User: The target is Cx9C motif-containing protein 4, mitochondrial, from Clavispora lusitaniae.

Target sequence: MSKPESCDENACKPFACAIQDCLIENGYNESKCTKAIDNLYKCCKQFYEENGPDAASVCCPKFNLLQLKLKQRSLGKIDAELIQSRK

Starting antibody Fv, numbered sequentially along each chain: VH: QVQLQQSGPRLVRPSQTLSLTCAISGDSVDSGYLTWSWIRQSPSRGLEWLGRTYLGVVTLDDYAVSVKSRITVNPDTSRNQFTLQLNSVTPEDTALYYCARQSSGPEFSGGAFDYWGQGTLVTVSS VL: QSALTQPASVSGSPGQSITISCTGTSSDIGKYNFVSWYQQHPDKAPKVLLYEVSKRASGVSSRFSGSKSGNTASLTISGLQAEDQADYHCSSLARNGNEVFGGGTKLTVL

The predicted pose of the binder on its target:
Amino acid sequence: MSKPESCDENACKPFACAIQDCLIENGYNESKCTKAIDNLYKCCKQFYEENGPDAASVCCPKFNLLQLKLKQRSLGKIDAELIQSRK
Amino acid sequence: QVQLQQSGPRLVRPSQTLSLTCAISGDSVDSGYLTWSWIRQSPSRGLEWLGRTYLGVVTLDDYAVSVKSRITVNPDTSRNQFTLQLNSVTPEDTALYYCARQSSGPEFSGGAFDYWGQGTLVTVSS
Amino acid sequence: QSALTQPASVSGSPGQSITISCTGTSSDIGKYNFVSWYQQHPDKAPKVLLYEVSKRASGVSSRFSGSKSGNTASLTISGLQAEDQADYHCSSLARNGNEVFGGGTKLTVL
Repeated sequence: MSKPESCDENACKPFACAIQDCLIENGYNESKCTKAIDNLYKCCKQFYEENGPDAASVCCPKFNLLQLKLKQRSLGKIDAELIQSRK
Repeated sequence: QVQLQQSGPRLVRPSQTLSLTCAISGDSVDSGYLTWSWIRQSPSRGLEWLGRTYLGVVTLDDYAVSVKSRITVNPDTSRNQFTLQLNSVTPEDTALYYCARQSSGPEFSGGAFDYWGQGTLVTVSS
Repeated sequence: QSALTQPASVSGSPGQSITISCTGTSSDIGKYNFVSWYQQHPDKAPKVLLYEVSKRASGVSSRFSGSKSGNTASLTISGLQAEDQADYHCSSLARNGNEVFGGGTKLTVL
């Protein structure tokens, strides 16, 4: 399966593309791409906060994986449970 | 401990597809700071990196120029494995095939292939 | 034909130091600090010795050291021992995420 074709239609696409370019150029050394990675994760955090944990975006990790990545990088926590409880 | 276990046929006919599987234990194919590669070795070409798959912040595949038109590396998270498919093989694809883990984070051997499968000798012959 | 050039063979006596060269281009070794070295005994998979030019992998003797200058990386083995007899391979990151290997060097301990 080739790359997801609908990534072009996602608000986080510019951040995903920046990471892809950075990782390829730097041999997948994430320490060279920390800012770009954090920027994507922040965008994806907002995506899930607006759309809930069951939403999907081709440019973002799944909800549970993103939550783990945010914790590991000290970027906060997705507040999707609060959003759902207000429904 | 991390172990990479290879499986697949040892004999493939010319023009067919070579398919190999690498099963991972002690680690996860979607760890995100690791990449998973296929490397082959022959007397005439030595070690030759073929391609990798990366399941991390984004999903990426990279392939060596020499095989780019014929190769696919597929991760399978449900079975914790990754596969090699090499189409349209010729006798020049006869080699000992390895799968290998490559680290990309500062907590690992950055850029090195630090765990290797046992190797699968694949002969391409009529 | 390998992308990186290594001598086909090197020999030394116990106790000596030997150096194996690995020459690439400005698009691989000259551009990136992602050079690795591997030791391979007969019928075994390669084992990583060094990464990032000069860093030793876990459990690797301090007798193994690495460096680079320009487009050439070097592996030095000091205090040569009989068990060092093996094939040695270098690798480097290259453009577009590609990895390239040297042709390998057979080390004979006399």

Every structure and binding outcome here is computed rather than measured. What does heavy-chain Leu60 to Ser do?

Model: The starting antibody has no reliable placement on the target, so Leu60 has no assignable partners. Predicted binding is about the same with Ser. The placement remains uncertain, and the start stays the running best.

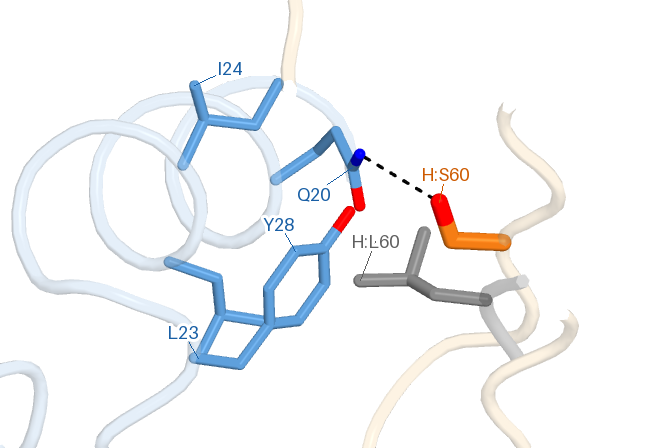
Heavy-chain Leu60 to Ser, with the old side chain gray, the new one orange, and target Gln20, Leu23, Ile24 and Tyr28 blue. Each close-up shows one of several predicted models, with close polar atoms joined by dashes; only those that persist from model to model count as bonds in the text.

User: What about light-chain Lys31 to Arg?

Model: The partners of Lys31, in CDR-L1, are likewise unknown. The variant is roughly level by the score. Arg preserves the positive charge, the pose is still unsettled, and the edit is set aside.

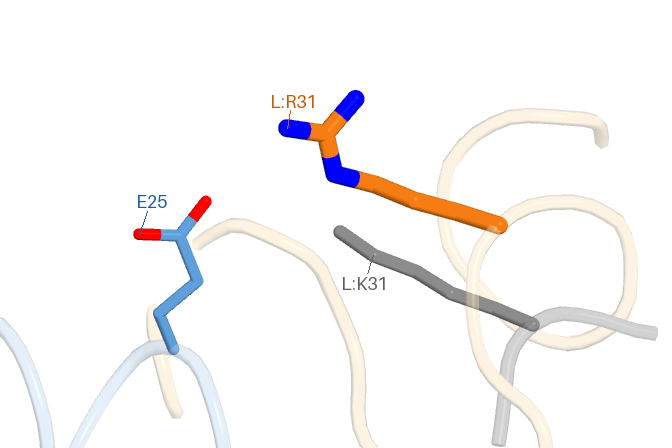
Light-chain Lys31 to Arg, shown with target Glu25.

User: And heavy-chain Gln102 to Tyr?

Model: Gln102 sits in CDR-H3, with no trustworthy contacts to describe. This variant is a better predicted binder and becomes the running best. A definite pose emerges, although Tyr102 only grazes target Gly27. So little contact hardly explains the gain; the ring may help shape the loop.

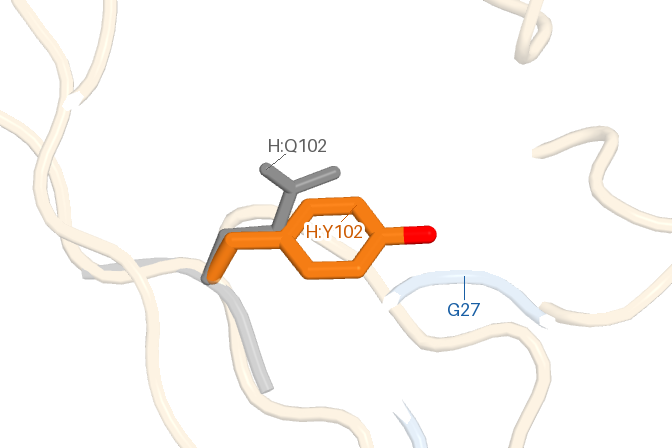
Heavy-chain Gln102 to Tyr beside target Gly27, with the old binder laid onto the new pose.

User: How does heavy-chain Gly32 to Asn fare?

Model: Gly32, in CDR-H1, brushes target Tyr28 and Glu30. Predicted binding is essentially unchanged, so Gly stays. Asn32 and heavy-chain Tyr33 rest against target Glu30, heavy-chain Arg52 hydrogen-bonds to target Tyr28, and light-chain Leu93 meets target Ile24. These added contacts bring no evident benefit.

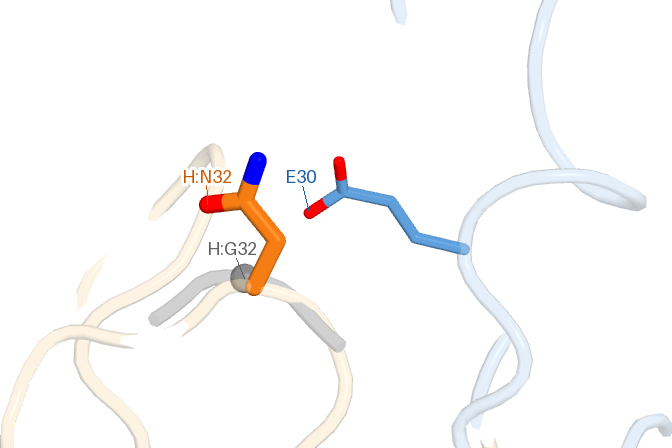
Heavy-chain Gly32 to Asn, shown with target Glu30.

User: What happens with light-chain Phe34 to His?

Model: Phe34, in CDR-L1, lies against target Glu25 and Asn26. The two designs are comparable by the score, and Phe is retained. His keeps only the Asn26 contact, while heavy-chain Asp61 gains backbone hydrogen bonds to target Ser2 and Lys3. The losses and gains may offset each other.

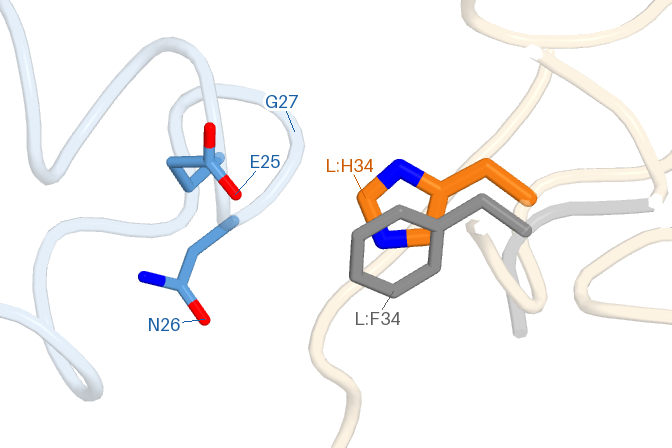
Light-chain Phe34 to His, with target Glu25, Asn26 and Gly27.

User: What about heavy-chain Gly32 to Ser?

Model: Gly32 still makes only glancing contact with target Tyr28 and Glu30. With Ser, predicted binding is stronger, and the edit carries forward. Ser32 just reaches target Glu30, while heavy-chain Tyr33 gains packing and a backbone hydrogen bond to that residue. Asn brings the packing without that bond, so the smaller Ser may position the loop more favorably.

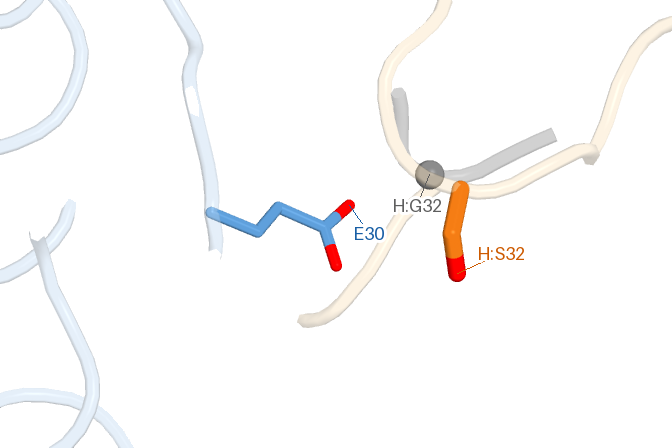
Heavy-chain Gly32 to Ser, shown with target Glu30.

User: And heavy-chain Asp61 to Tyr together with light-chain Leu93 to Val?

Model: Asp61, in CDR-H2, has no consistent target partner, and Leu93, in CDR-L3, skims target Ile24. The variant is slightly inferior by the score, so neither edit is kept. Tyr61 finds no steady partner either, and Val93 still skims Ile24. Heavy-chain Tyr33 trades its backbone bond to target Glu30 for contacts with target Ala80 and Ile83, and light-chain Tyr32 loses target Glu25. Those indirect losses may explain the dip, but neither edit can be singled out.

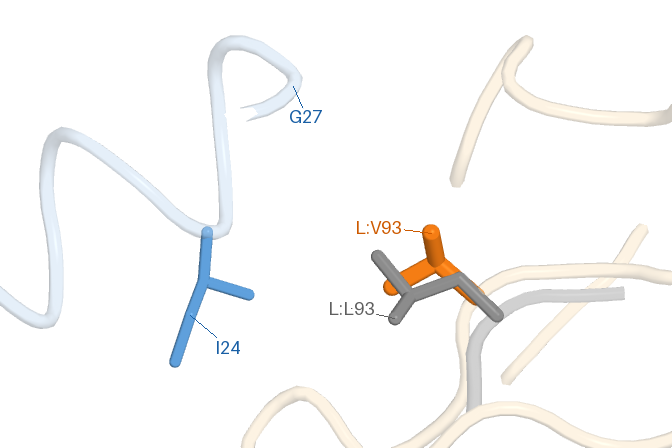
Light-chain Leu93 to Val, with target Ile24 and Gly27.

User: What does heavy-chain Val58 to Trp do?

Model: This CDR-H2 valine nestles against Ile19 on a target helix. Predicted binding is far weaker, and Val stays. The antibody can no longer be placed reliably, perhaps because the bulky indole does not fit the space Val occupies.

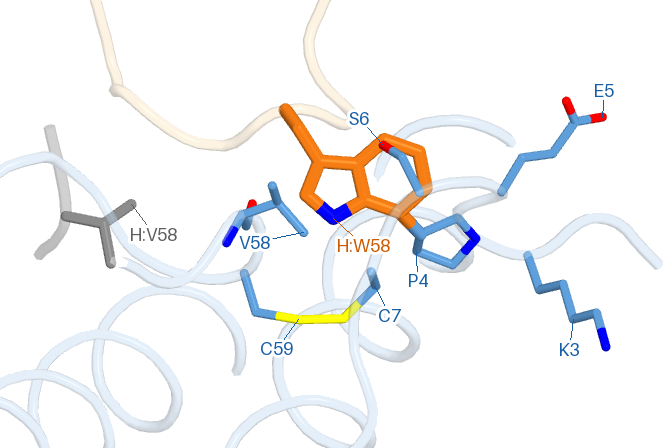
Heavy-chain Val58 to Trp, with target Lys3 through Cys7, Val58 and Cys59, and the old binder laid onto the new pose.

User: How about heavy-chain Tyr54 to Met, Val57 to Phe and Ser104 to Tyr?

Model: In CDR-H2, Tyr54 touches target Leu23 and Tyr28 and hydrogen-bonds to Glu30, while Val57 sits against target Ile37 and Tyr41. In CDR-H3, Ser104 bonds to the backbone of target Tyr28 and Asn29. The combination is a much poorer predicted binder and is dropped. No dependable pose remains. Removing the Tyr54 hydroxyl and enlarging two small contact residues could each disrupt the fit, but their effects cannot be separated.

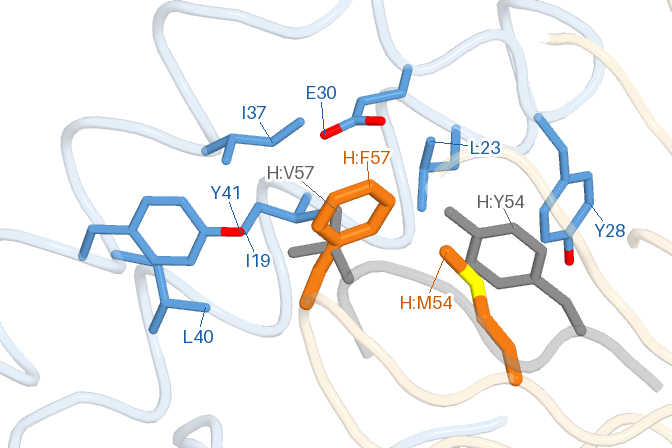
Heavy-chain Tyr54 to Met and Val57 to Phe, with target residues including Leu23, Tyr28, Glu30, Ile37 and Tyr41.

User: What comes of heavy-chain Gly105 to Ser with Phe108 to Arg?

Model: Neither CDR-H3 residue holds a lasting target contact beforehand. The pair is superior by the score and joins the running best. Both new residues form backbone hydrogen bonds to target Asn29, although heavy-chain Ser104 loses its packing there and its bond to target Tyr28. Since the new bonds use the backbone, the benefit may come from loop shape, with either edit or both responsible.

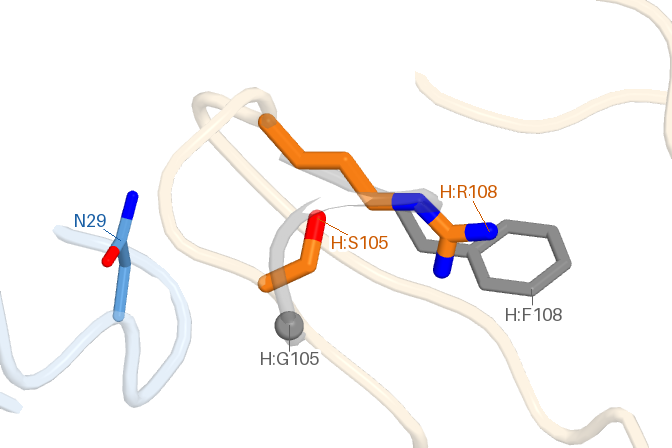
Heavy-chain Gly105 to Ser and Phe108 to Arg near target Asn29, with the old binder laid onto the new pose.

User: And light-chain Tyr32 to Lys?

Model: Tyr32, in CDR-L1, leans on target Glu25 and hydrogen-bonds to it. Lys makes a better predicted binder and is kept. It preserves the packing and forms a salt bridge with Glu25, suggesting that a positive charge suits this acidic spot. Elsewhere, heavy-chain Arg52 and Tyr102 gain contacts with target Tyr28, and heavy-chain Asp62 bonds to target Gln20.

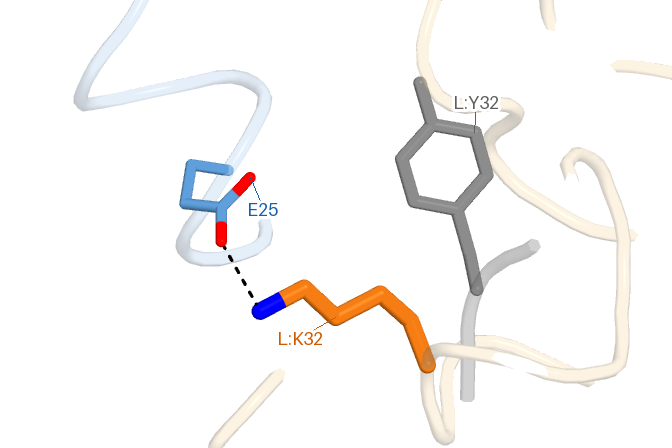
Light-chain Tyr32 to Lys, shown with target Glu25.

User: What about heavy-chain Tyr33 to Phe, Val58 to Phe and Tyr102 to Arg?

Model: Tyr33 covers target Asn29, Glu30 and Ser31, Val58 now meets target Leu40 and Cys59, and Tyr102 rests on target Tyr28. Predicted binding is weaker, so the running best stands. Phe33 loses target Ser31, Phe58 adds target Ala16 and Ile19, and Arg102 leaves Tyr28 to bond with the backbone of target Gly27. Heavy-chain Ser105 and Pro106 also lose their bonds to target Asn29. The CDR-H3 losses may outweigh the added packing, though no single edit can be blamed.

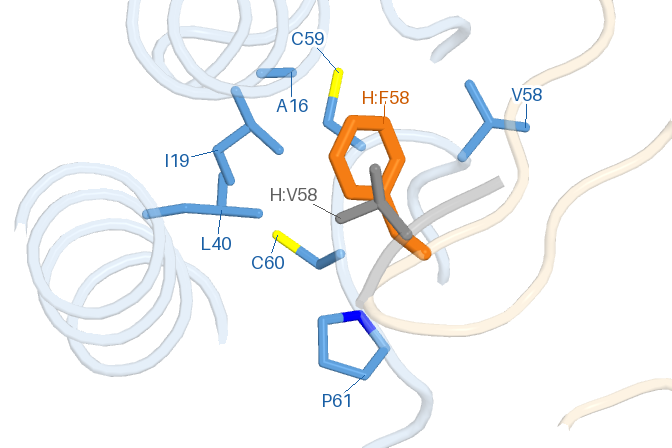
Heavy-chain Val58 to Phe, with target residues including Ala16, Ile19, Leu40 and Cys59.

User: How do heavy-chain Thr59 to Arg and Ser109 to Asp fare alongside light-chain Lys31 to Arg?

Model: Thr59, in CDR-H2, and Lys31 lack regular partners, while Ser109, in CDR-H3, lightly touches target Asn26, Gly27 and Lys32. By the score this variant is superior, and all three edits carry forward. Asp109 forms a salt bridge with target Lys32. Arg31 forms another with target Glu25 and bonds to the backbone of target Ile24. Arg59 has no steady contact, though heavy-chain Leu60 now meets target Ile19. Charge pairing plausibly helps, but the credit cannot be divided: Arg31 alone makes no clear difference in the poorly placed starting antibody.

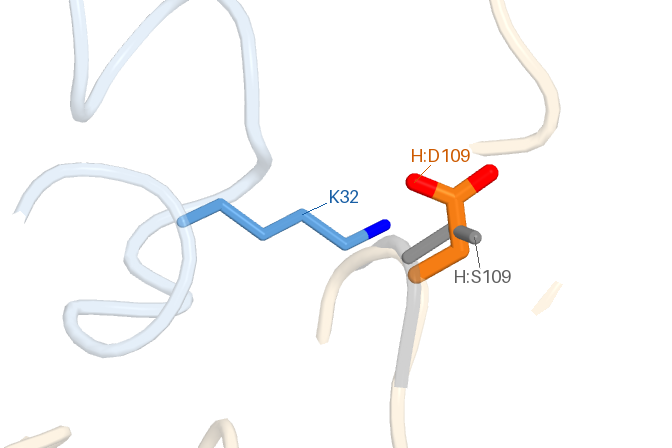
Heavy-chain Ser109 to Asp, shown with target Lys32.

User: What happens with heavy-chain Tyr33 to Thr and Pro106 to Asn?

Model: Tyr33 lies across target Asn29 and Glu30, with a backbone bond to Glu30, and the Pro106 backbone bonds to target Asn29. The variant is a poorer predicted binder and is not kept. Neither replacement holds a target contact, and heavy-chain Tyr54 loses its packing against target Tyr28 and Glu30. Losing the aromatic ring, the rigid proline or both probably loosens the fit here, despite new CDR-H2 contacts elsewhere.

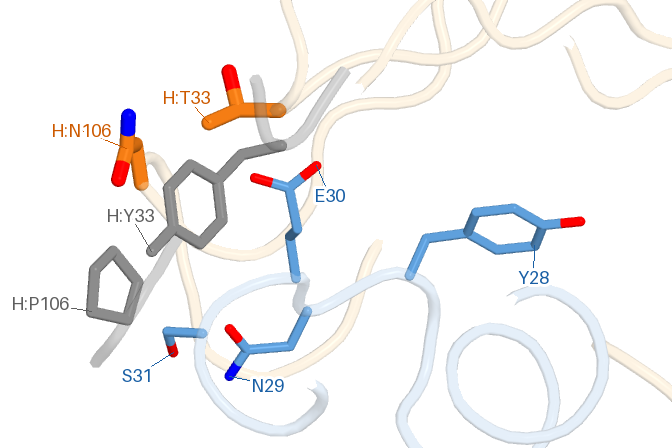
Heavy-chain Tyr33 to Thr and Pro106 to Asn, with target Tyr28, Asn29, Glu30 and Ser31.

User: Which design ranks highest overall?

Model: It combines heavy-chain Gly32 to Ser, Thr59 to Arg, Gln102 to Tyr, Gly105 to Ser, Phe108 to Arg and Ser109 to Asp with light-chain Lys31 to Arg and Tyr32 to Lys. Its predicted binding is far stronger than the start's, and its interface is confidently modelled.

Its sequence: VH: QVQLQQSGPRLVRPSQTLSLTCAISGDSVDSSYLTWSWIRQSPSRGLEWLGRTYLGVVRLDDYAVSVKSRITVNPDTSRNQFTLQLNSVTPEDTALYYCARYSSSPERDGGAFDYWGQGTLVTVSS VL: QSALTQPASVSGSPGQSITISCTGTSSDIGRKNFVSWYQQHPDKAPKVLLYEVSKRASGVSSRFSGSKSGNTASLTISGLQAEDQADYHCSSLARNGNEVFGGGTKLTVL

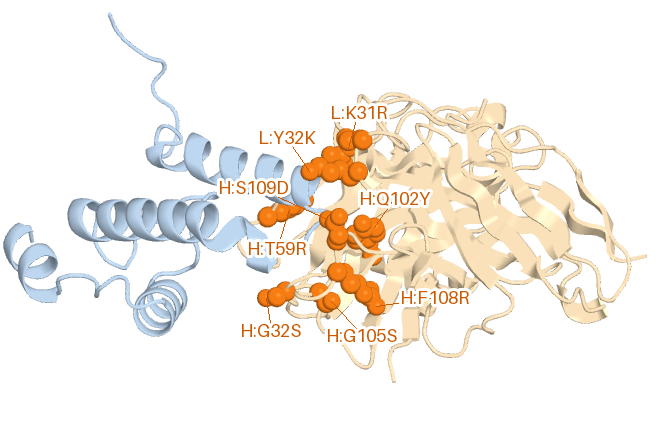
The whole final complex, with the target pale blue, the binder pale orange, and side chains that differ from the start as orange spheres.

User: What does this target want from a binder?

Model: The predictions favor a close fit around the target's Gly27 to Glu30 stretch. That means aromatic rings at heavy-chain 33, 54 and 102, hydrogen bonds from heavy-chain Ser32, Arg52, Asp62 and Ser104, and a CDR-H3 backbone that reaches target Asn29. On either side they favor complementary charges: positive residues at light-chain 31 and 32 for target Glu25, and an acidic one at heavy-chain 109 for target Lys32. Compact hydrophobic side chains at heavy-chain 57 and 58 appear to suit target Ile37, Leu40, Tyr41 and Cys59.

The predictions most directly disfavor Trp at heavy-chain 58. On the evidence of combined edits only, they also disfavor enlarging heavy-chain Val57 or Ser104, or replacing heavy-chain Pro106 or the interface tyrosines at heavy-chain 33, 54 and 102.